# Mutations in a nanobody designed against a DUF1364 protein

Target, a DUF1364 domain-containing protein from Pseudomonadota: MTDLRKLARGQPCQLRLPGICNHDNETTVLAHVKAGWCGSSKPPDICGIWMCSNCHDVFDGRRYSEYSRTELDAEALRALTQQLVWYVRHGVVRW

Starting nanobody: QVQLVESGGGLVQPGGSLRLSCAASRSVSDLAEYGWYRQAPGKERESVASHSRDRPTYYADSVKGRFTISRDNAKNTVYLQMNSLKPEDTAVYYCTTYSDEEIELSWGQGTQVTVSS

Co-folded model of the target and the binder:
């Protein structure tokens, strides 16, 4: 069983917010996306995005940016769909 | 793997211009993103300019109106035209590209730009 959190180590940031992203793969973690989750426990790891530290801080609201929540969620949608395809291509998720 | 070879850095007087070049080993029109970062001594690396398929071109506030990112698809080269250079533009400039098909981020080795009288 593949550990998705370990797999995120060293990966390029998938959010890549202009002006925010540091492109520092050493900071990449699996950041969980809560879009569609209400008051529940953390989403499953499959609902996670590889994010550098800067993008992660902005996405989670710990750092100010000019990006609205709607814009951030749209970027997360793009990143999740691209990452899911990668998981299937690399045998991480069977389809 | 995308290979990036940078050139065009150097020493220039305030008010001068330089054009940085970044030759890529594959078509730049196939890349999801390309851009330039810089790092000045004692400072964190910062994004200068970037272009991606589905976003407006980004420029840092400090360079808007002075710098222009562009590409030449025939030469597989990305450029950064830097005009009206100031001492605070002194830094190592790095070319970056991102391929969404490969999920691959690539960096050039960097080229030094020094703006000094």
């Amino acid at each position: 069983m593949t550990d998705l959190r370990k797999l995120a180590r060293g990966q390029p940031c998938q959010l890549r917010l202009p002006g925010i992203c540091n492109h520092d793969n050493e900071t990449t973690v699996l950041a969980h996306v809560k879009a569609g989750w209400c008051g529940s426990s953390k989403p499953p790891d499959i609902c996670g995005i590889w994010m550098c530290s800067n993008c992660h801080d902005v996405f989670d609201g710990r750092r100010y940016s000019e990006y609205s929540r709607t814009e951030l969620d749209a970027e997360a949608l793009r990143a999740l769909t691209q990452q899911l395809v990668w998981y299937v291509r690399h045998g991480v998720v069977r389809w | 793997q995308v290979q990036l070879v940078e050139s065009g850095g150097g020493l220039v007087q305030p008010g001068g211009s330089l054009r940085l070049s970044c030759a890529a080993s594959r078509s730049v029109s196939d890349l999801a993103e390309y851009g330039w970062y810089r790092q000045a001594p004692g400072k964190e690396r910062e994004s200068v300019a970037s272009h991606s398929r589905d976003r407006p071109t980004y420029y840092a506030d400090s360079v808007k109106g002075r710098f222009t990112i562009s590409r030449d698809n025939a030469k597989n080269t990305v450029y950064l035209q830097m005009n009206s250079l100031k001492p605070e533009d002194t830094a190592v400039y790095y070319c970056t590209t991102y391929s969404d098909e490969e999920i691959e981020l690539s960096w050039g080795q960097g080229t030094q730009v020094t703006v000094s009288s």

The target site combined a loop spanning Pro12 to His23, the strand residue Trp50, and helical residues from Glu75 to Arg89. Initially, the binder's Glu33 (CDR1) and Tyr98 (CDR3) met target Arg16, CDR2 covered target Pro18, and framework residues Tyr37 and Trp107 lay against target His23. Numbering is sequential along each chain rather than by antibody convention.

All complexes and binding outcomes were computed, not measured. Each design was made from the best so far, called the incumbent.

## Glu33Gln, Tyr98Ser, Asp100Gly and Glu101Val

Combining Glu33Gln, Tyr98Ser, Asp100Gly and Glu101Val gave a large predicted loss. Binder Glu33 had formed a salt bridge with target Arg16, while Tyr98 had rested against that arginine and hydrogen-bonded to it and target Gln14. The variant could not be placed reliably, so lost charge pairing and packing were only a possible explanation.

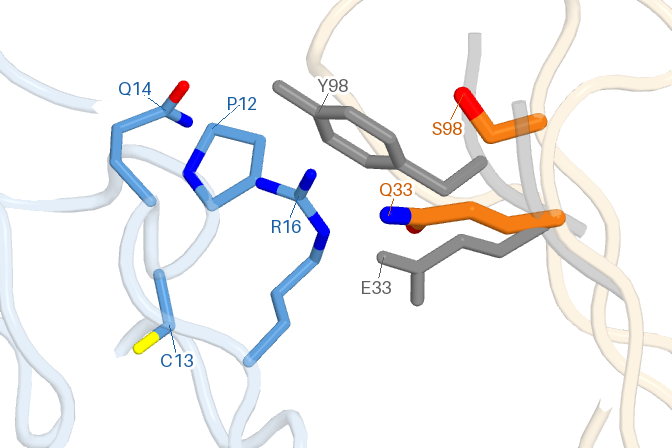
Tyr98Ser and Glu33Gln overlaid on the incumbent's pose near target Gln14 and Arg16, with old side chains gray, new ones orange and target residues blue. These views use one predicted model apiece and draw its polar contacts as dashes; only those that persist from model to model count as bonds in the text.

## Arg55Tyr, Thr96Ile, Tyr98Leu and Leu105Phe

The calculation strongly disfavored Arg55Tyr with Thr96Ile, Tyr98Leu and Leu105Phe. In CDR2, Arg55 had paired with target Glu75 and hydrogen-bonded to the target backbone at Leu15 and Arg16. Tyrosine lacks the charge for that pairing, but without a dependable pose, and with CDR3 also altered, the cause remained open.

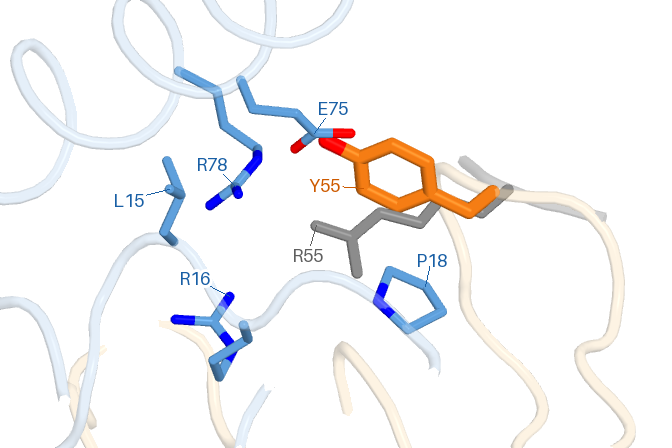
Arg55Tyr overlaid on the incumbent's pose near target Leu15, Arg16 and Glu75.

## Ser50Tyr, Arg55Lys, Tyr58Leu and Tyr98Arg

Ser50Tyr, Arg55Lys, Tyr58Leu and Tyr98Arg together were predicted to be very damaging. They rebuilt the CDR2 surface over target Pro18 and put a positive side chain where tyrosine had met target Arg16. Repulsion may have contributed, although the new pose was too uncertain to tell.

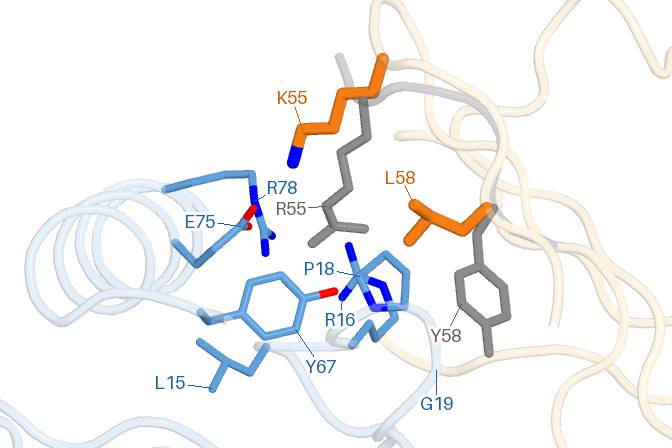
Arg55Lys and Tyr58Leu overlaid on the incumbent's pose near target Pro18, Gly19 and Glu75.

## Leu105Gln

The predicted effect of Leu105Gln in CDR3 was negative. Leucine had packed against target Pro12 and His23, whereas glutamine only grazed target Arg16 and His23. A polar amide probably covered those rings less well than a hydrocarbon.

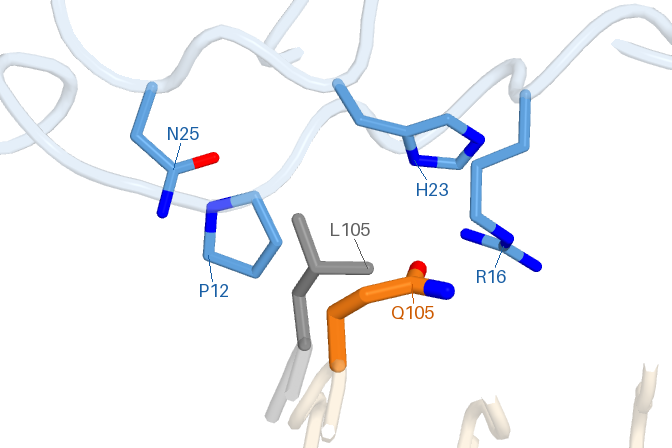
Leu105Gln beside target Pro12, Arg16 and His23.

## Leu105Val

Leu105Val produced a predicted gain and was carried forward. Valine kept the contact with target His23 but gave up Pro12. Binder Trp107 gained a hydrogen bond to the His23 backbone and binder Ser47 met target Gly19, although Ile103 withdrew from target Gln14 and Trp50. The shorter nonpolar side chain may have let the framework settle against the loop.

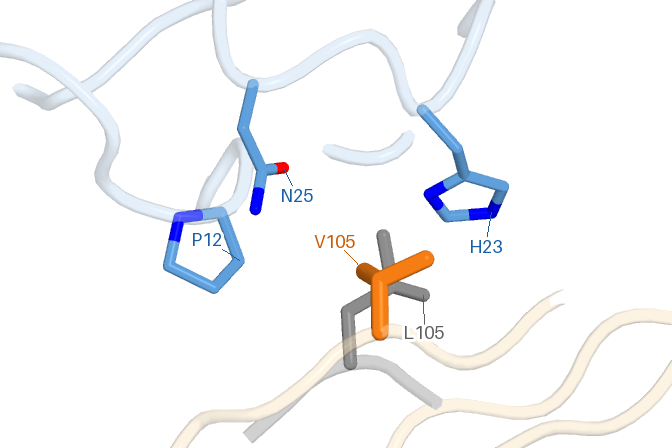
Leu105Val beside target Pro12 and His23.

## Ser50Arg, Tyr58Trp and Glu104Met

The combination of Ser50Arg, Tyr58Trp and Glu104Met was disfavored by the calculation. Binder Arg50 hydrogen-bonded to the backbone of target Arg16, and the other replacements kept their predecessors' contacts. However, the binder shifted, forming new hydrogen bonds while losing one to target Cys21, along with packing at target Arg16 and Gly19. Added CDR2 bulk may have displaced it.

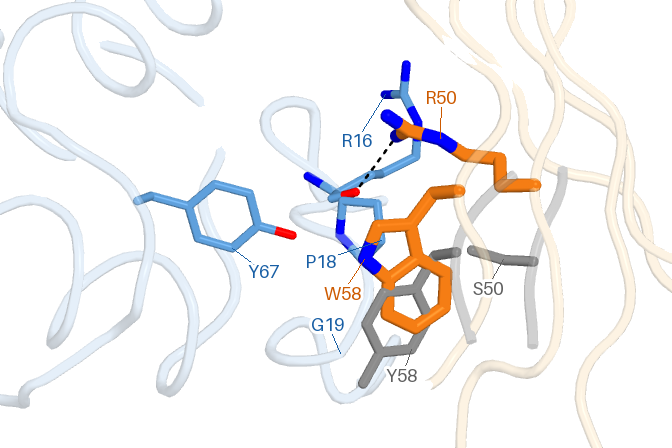
Tyr58Trp and Ser50Arg near target Arg16, Pro18 and Gly19.

## Asp54Tyr, Ile103Leu and Glu104Thr

Asp54Tyr, Ile103Leu and Glu104Thr were jointly predicted to be advantageous, and all entered the incumbent. In CDR2, where Asp54 had lacked a consistent partner, tyrosine lay against target Arg78 and hydrogen-bonded to target Gln82. In CDR3, Ile103 had contacted target Pro12 and Trp86; leucine instead nestled among target Gln14, Trp50, Gln82, Gln83 and Trp86, with its backbone bonded to Gln14. Binder position 104 stayed peripheral. Fuller coverage of the helical surface plausibly helped, but no mutation was tested separately.

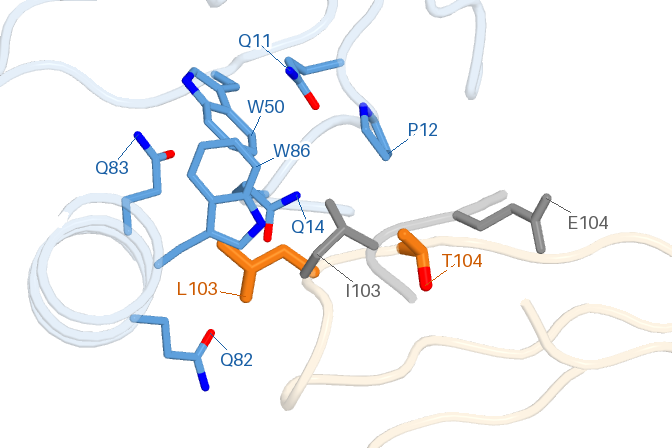
Ile103Leu and Glu104Thr near target Pro12, Gln14, Trp50 and Trp86.

## Val28Leu

Val28Leu was predicted to be harmless, with no clear benefit, and the incumbent stood. Neither side chain at this CDR1 position made lasting contact with the target.

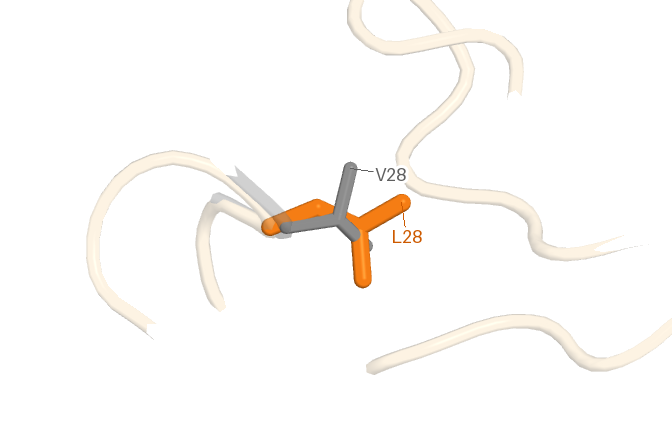
Val28Leu, with no target residue near enough to draw.

## Val28Leu, Leu31Phe, Ser50Glu and Tyr98Phe

The calculation favored Val28Leu, Leu31Phe, Ser50Glu and Tyr98Phe together, making this design the incumbent. Binder Glu50 packed against target Pro18, which serine had only brushed. Phe98 stayed against target Arg16 but lost tyrosine's contacts with target Gln14 and Gln82, including the hydrogen bonds. Neither CDR1 residue engaged the target. The hydroxyl thus appeared dispensable here, but the contacts did not clearly explain the gain.

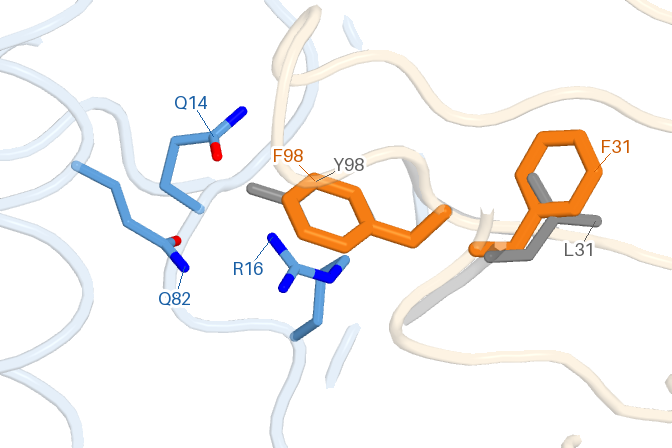
Tyr98Phe and Leu31Phe, shown with target Gln14, Arg16 and Gln82.

## Phe98Leu, Glu101Gln, Glu102Asp and Val105Ile

A predicted loss followed the CDR3 mutations Phe98Leu, Glu101Gln, Glu102Asp and Val105Ile. Leu98 still met target Arg16, and Gln101 and Asp102 added hydrogen bonds to target Arg89 and Trp86, respectively. However, Ile105 contacted target Pro12 instead of His23, and binder Glu50, Arg55 and Leu103 each lost an interaction. The added bonds apparently did not compensate.

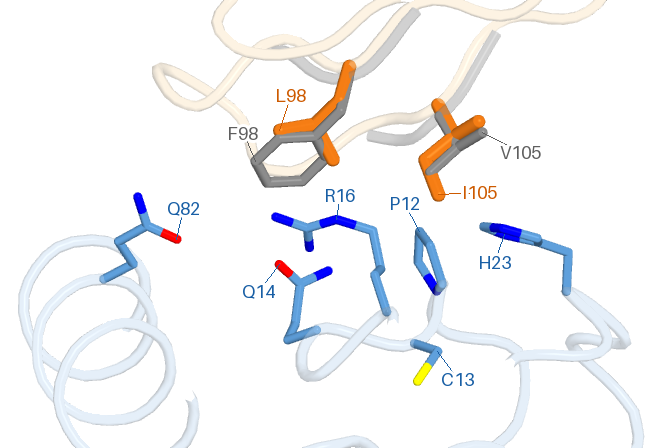
Val105Ile and Phe98Leu near target Pro12, Arg16 and His23.

## Val105Ala

Val105Ala was predicted to be harmful. Alanine lost valine's packing against target His23 and merely skimmed Pro12. A methyl group seemed too small here, even though shortening leucine to valine had been favored.

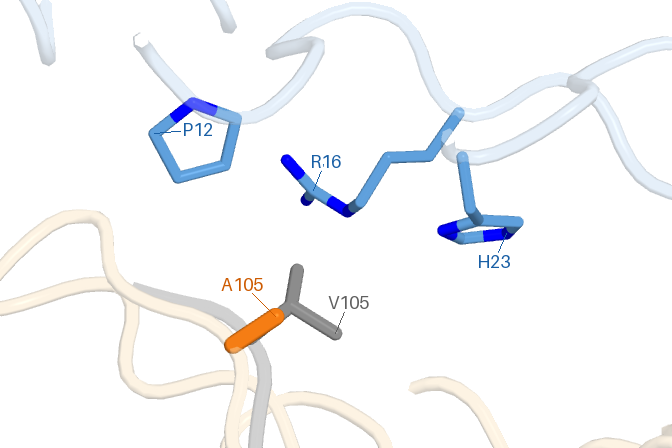
Val105Ala beside target Pro12 and His23.

## Tyr58Phe, Glu102Asp and Leu103Phe

For Tyr58Phe, Glu102Asp and Leu103Phe, the predicted effect was strongly negative. Phe58 still covered target Pro18, and binder position 102 remained marginal. Phe103 retained leucine's neighbors but lost the backbone hydrogen bond to target Gln14, while binder Glu50, Arg55 and Val105 also lost contacts with the target loop. The larger ring may have unseated CDR3, though its effect was not isolated.

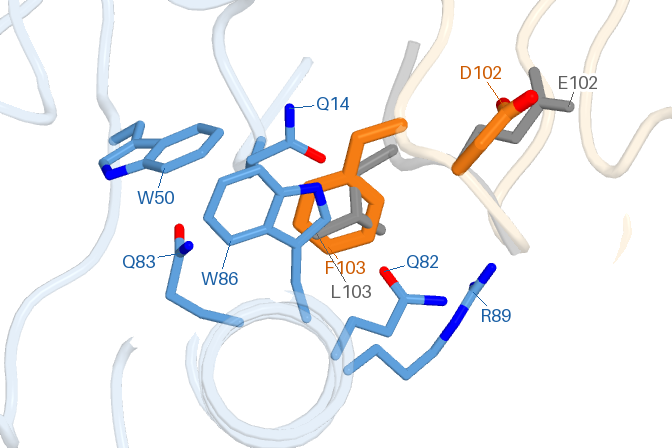
Leu103Phe and Glu102Asp near target Gln14, Trp50 and Trp86.

## Phe98Trp

Phe98Trp alone caused a large predicted loss. Tryptophan extended the contact from target Arg16 to Pro12 and Gln14, but binder Leu103 lost its backbone bond to Gln14 and its packing against target Trp50 and Gln83. The bulky indole probably gained surface at the expense of Leu103's fit.

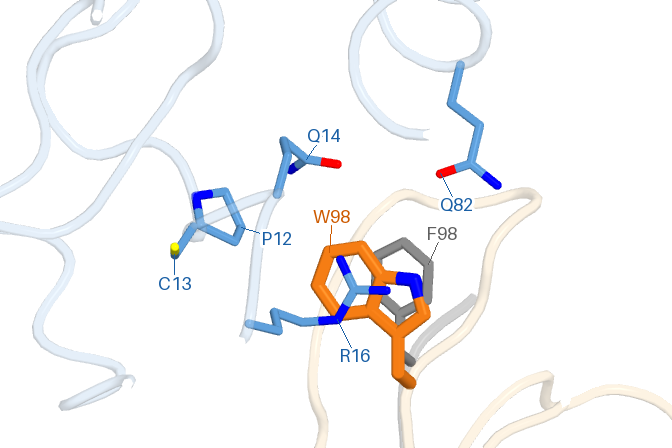
Phe98Trp beside target Pro12, Gln14 and Arg16.

## Glu50Val, Arg55Asn, Tyr58His and Phe98Trp

Glu50Val, Arg55Asn, Tyr58His and Phe98Trp were heavily disfavored by the calculation as a set. Binder Val50 lost hold of target Pro18. Asn55 offered only a hydrogen bond to target Glu75 in place of arginine's salt bridge and loop contacts. Because Phe98Trp had been so costly alone, the CDR2 mutations could not be judged individually.

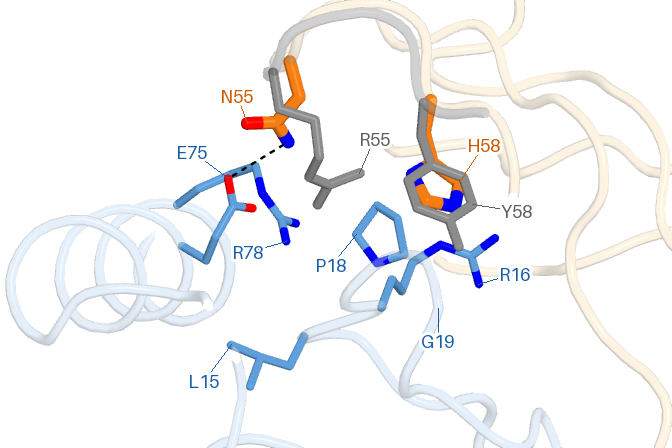
Arg55Asn and Tyr58His near target Leu15, Pro18 and Glu75.

## Glu50Tyr, Arg55Ile and Phe98Trp

The design carrying Glu50Tyr, Arg55Ile and Phe98Trp was predicted to be severely damaging. Binder Tyr50 and Ile55 both reached target Pro18, but isoleucine could not reproduce arginine's polar interactions. Binder Leu103 again lost contacts with target Gln14 and Trp50, suggesting that the disturbance from Trp98 had recurred.

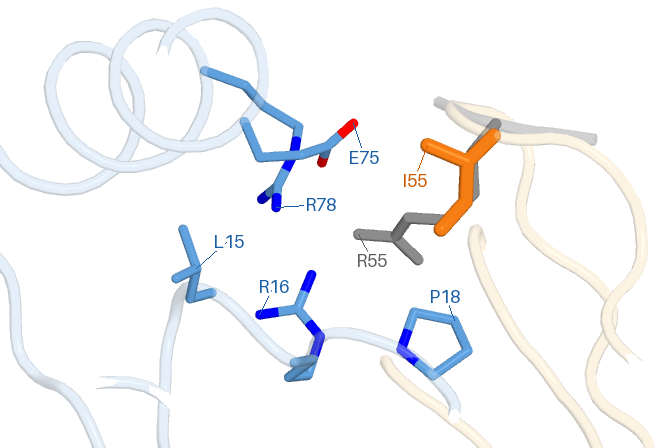
Arg55Ile beside target Leu15, Pro18 and Glu75.

## Leu103Tyr

Leu103Tyr had a strongly negative predicted effect. Tyrosine hydrogen-bonded to target Pro12 and Gln14 and still touched target Trp50 and Trp86, but lost leucine's packing against Gln82 and Gln83. Binder Arg55 also lost its bond to target Leu15. As with phenylalanine, a rigid ring seemed to fit this spot poorly.

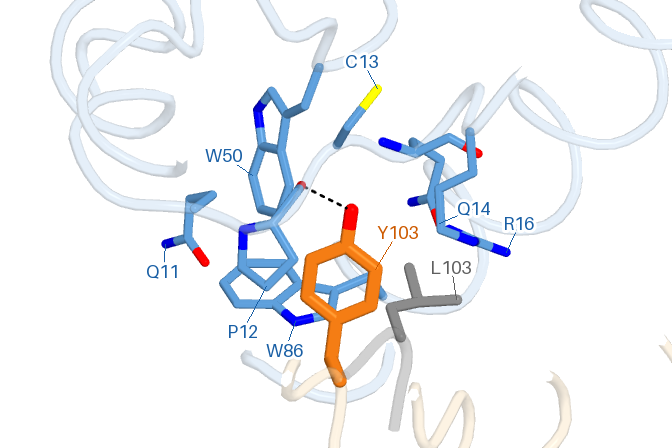
Leu103Tyr among target Pro12, Gln14, Trp50 and Trp86.

## Tyr58Phe

Tyr58Phe was predicted to be tolerated, roughly matching the incumbent without replacing it. The ring stayed on target Pro18 and also reached Gly19, while binder Glu50 lost its Pro18 contact. The hydroxyl appeared unnecessary, which pointed to Leu103Phe or Glu102Asp as the likelier cause of the earlier combined loss.

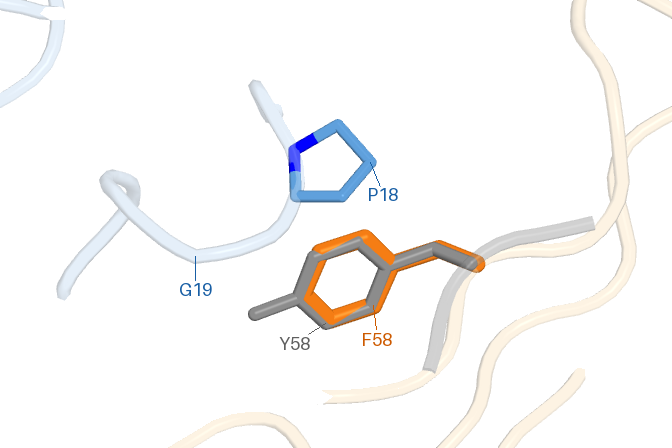
Tyr58Phe beside target Pro18 and Gly19.

## Arg55Ala

Arg55Ala resulted in a predicted loss. Alanine removed the salt bridge to target Glu75, the hydrogen bond to the backbone of target Leu15 and the packing against Pro18. These interactions apparently outweighed any repulsion between the binder's arginine and nearby target Arg78.

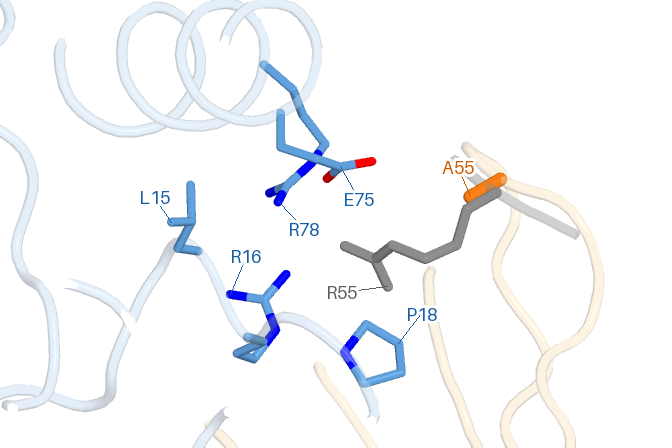
Arg55Ala near target Leu15, Pro18, Glu75 and Arg78.

## The overall best design

The best design carried Val28Leu, Leu31Phe, Ser50Glu, Asp54Tyr, Tyr98Phe, Ile103Leu, Glu104Thr and Leu105Val. It showed a large predicted gain over the starting nanobody, and its interface was modeled with confidence.

Final sequence: QVQLVESGGGLVQPGGSLRLSCAASRSLSDFAEYGWYRQAPGKERESVAEHSRYRPTYYADSVKGRFTISRDNAKNTVYLQMNSLKPEDTAVYYCTTFSDEELTVSWGQGTQVTVSS

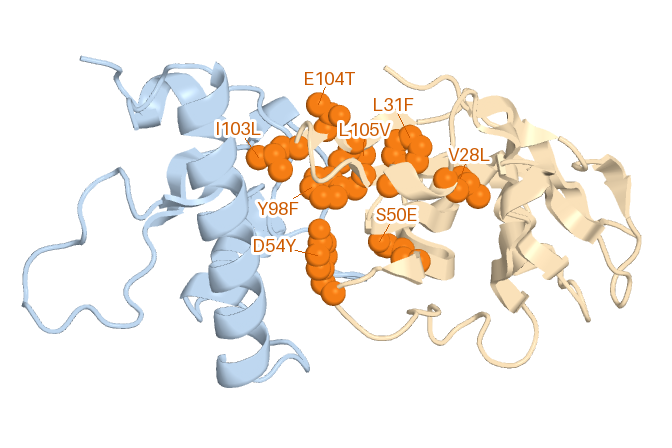
The final complex, with the target pale blue, the binder pale orange and side chains that differ from the start as orange spheres.

## What the target wants from a binder

In CDR3, the predictions favored closely sized nonpolar side chains: leucine at 103 against target Trp50 and Trp86, with its backbone bonded to target Gln14; valine at 105 against target His23; and phenylalanine or tyrosine at 98 against target Arg16. In CDR2, they favored arginine at 55, linking target Glu75 to the loop, and accepted tyrosine or phenylalanine at 58 over target Pro18.

Binder Tyr54 and Glu50 added contacts but, like Leu103 and Phe98, entered only in combinations. The best model also retained Glu33's salt bridge to target Arg16 and the packing of framework Tyr37 and Trp107 against target His23.

The predictions argued against tryptophan at binder position 98, tyrosine and probably phenylalanine at 103, glutamine or alanine at 105, and truncation of Arg55. Extra bulk or hydrogen bonds were generally disfavored when they came at the cost of the contacts made by Arg55, Leu103 and Val105.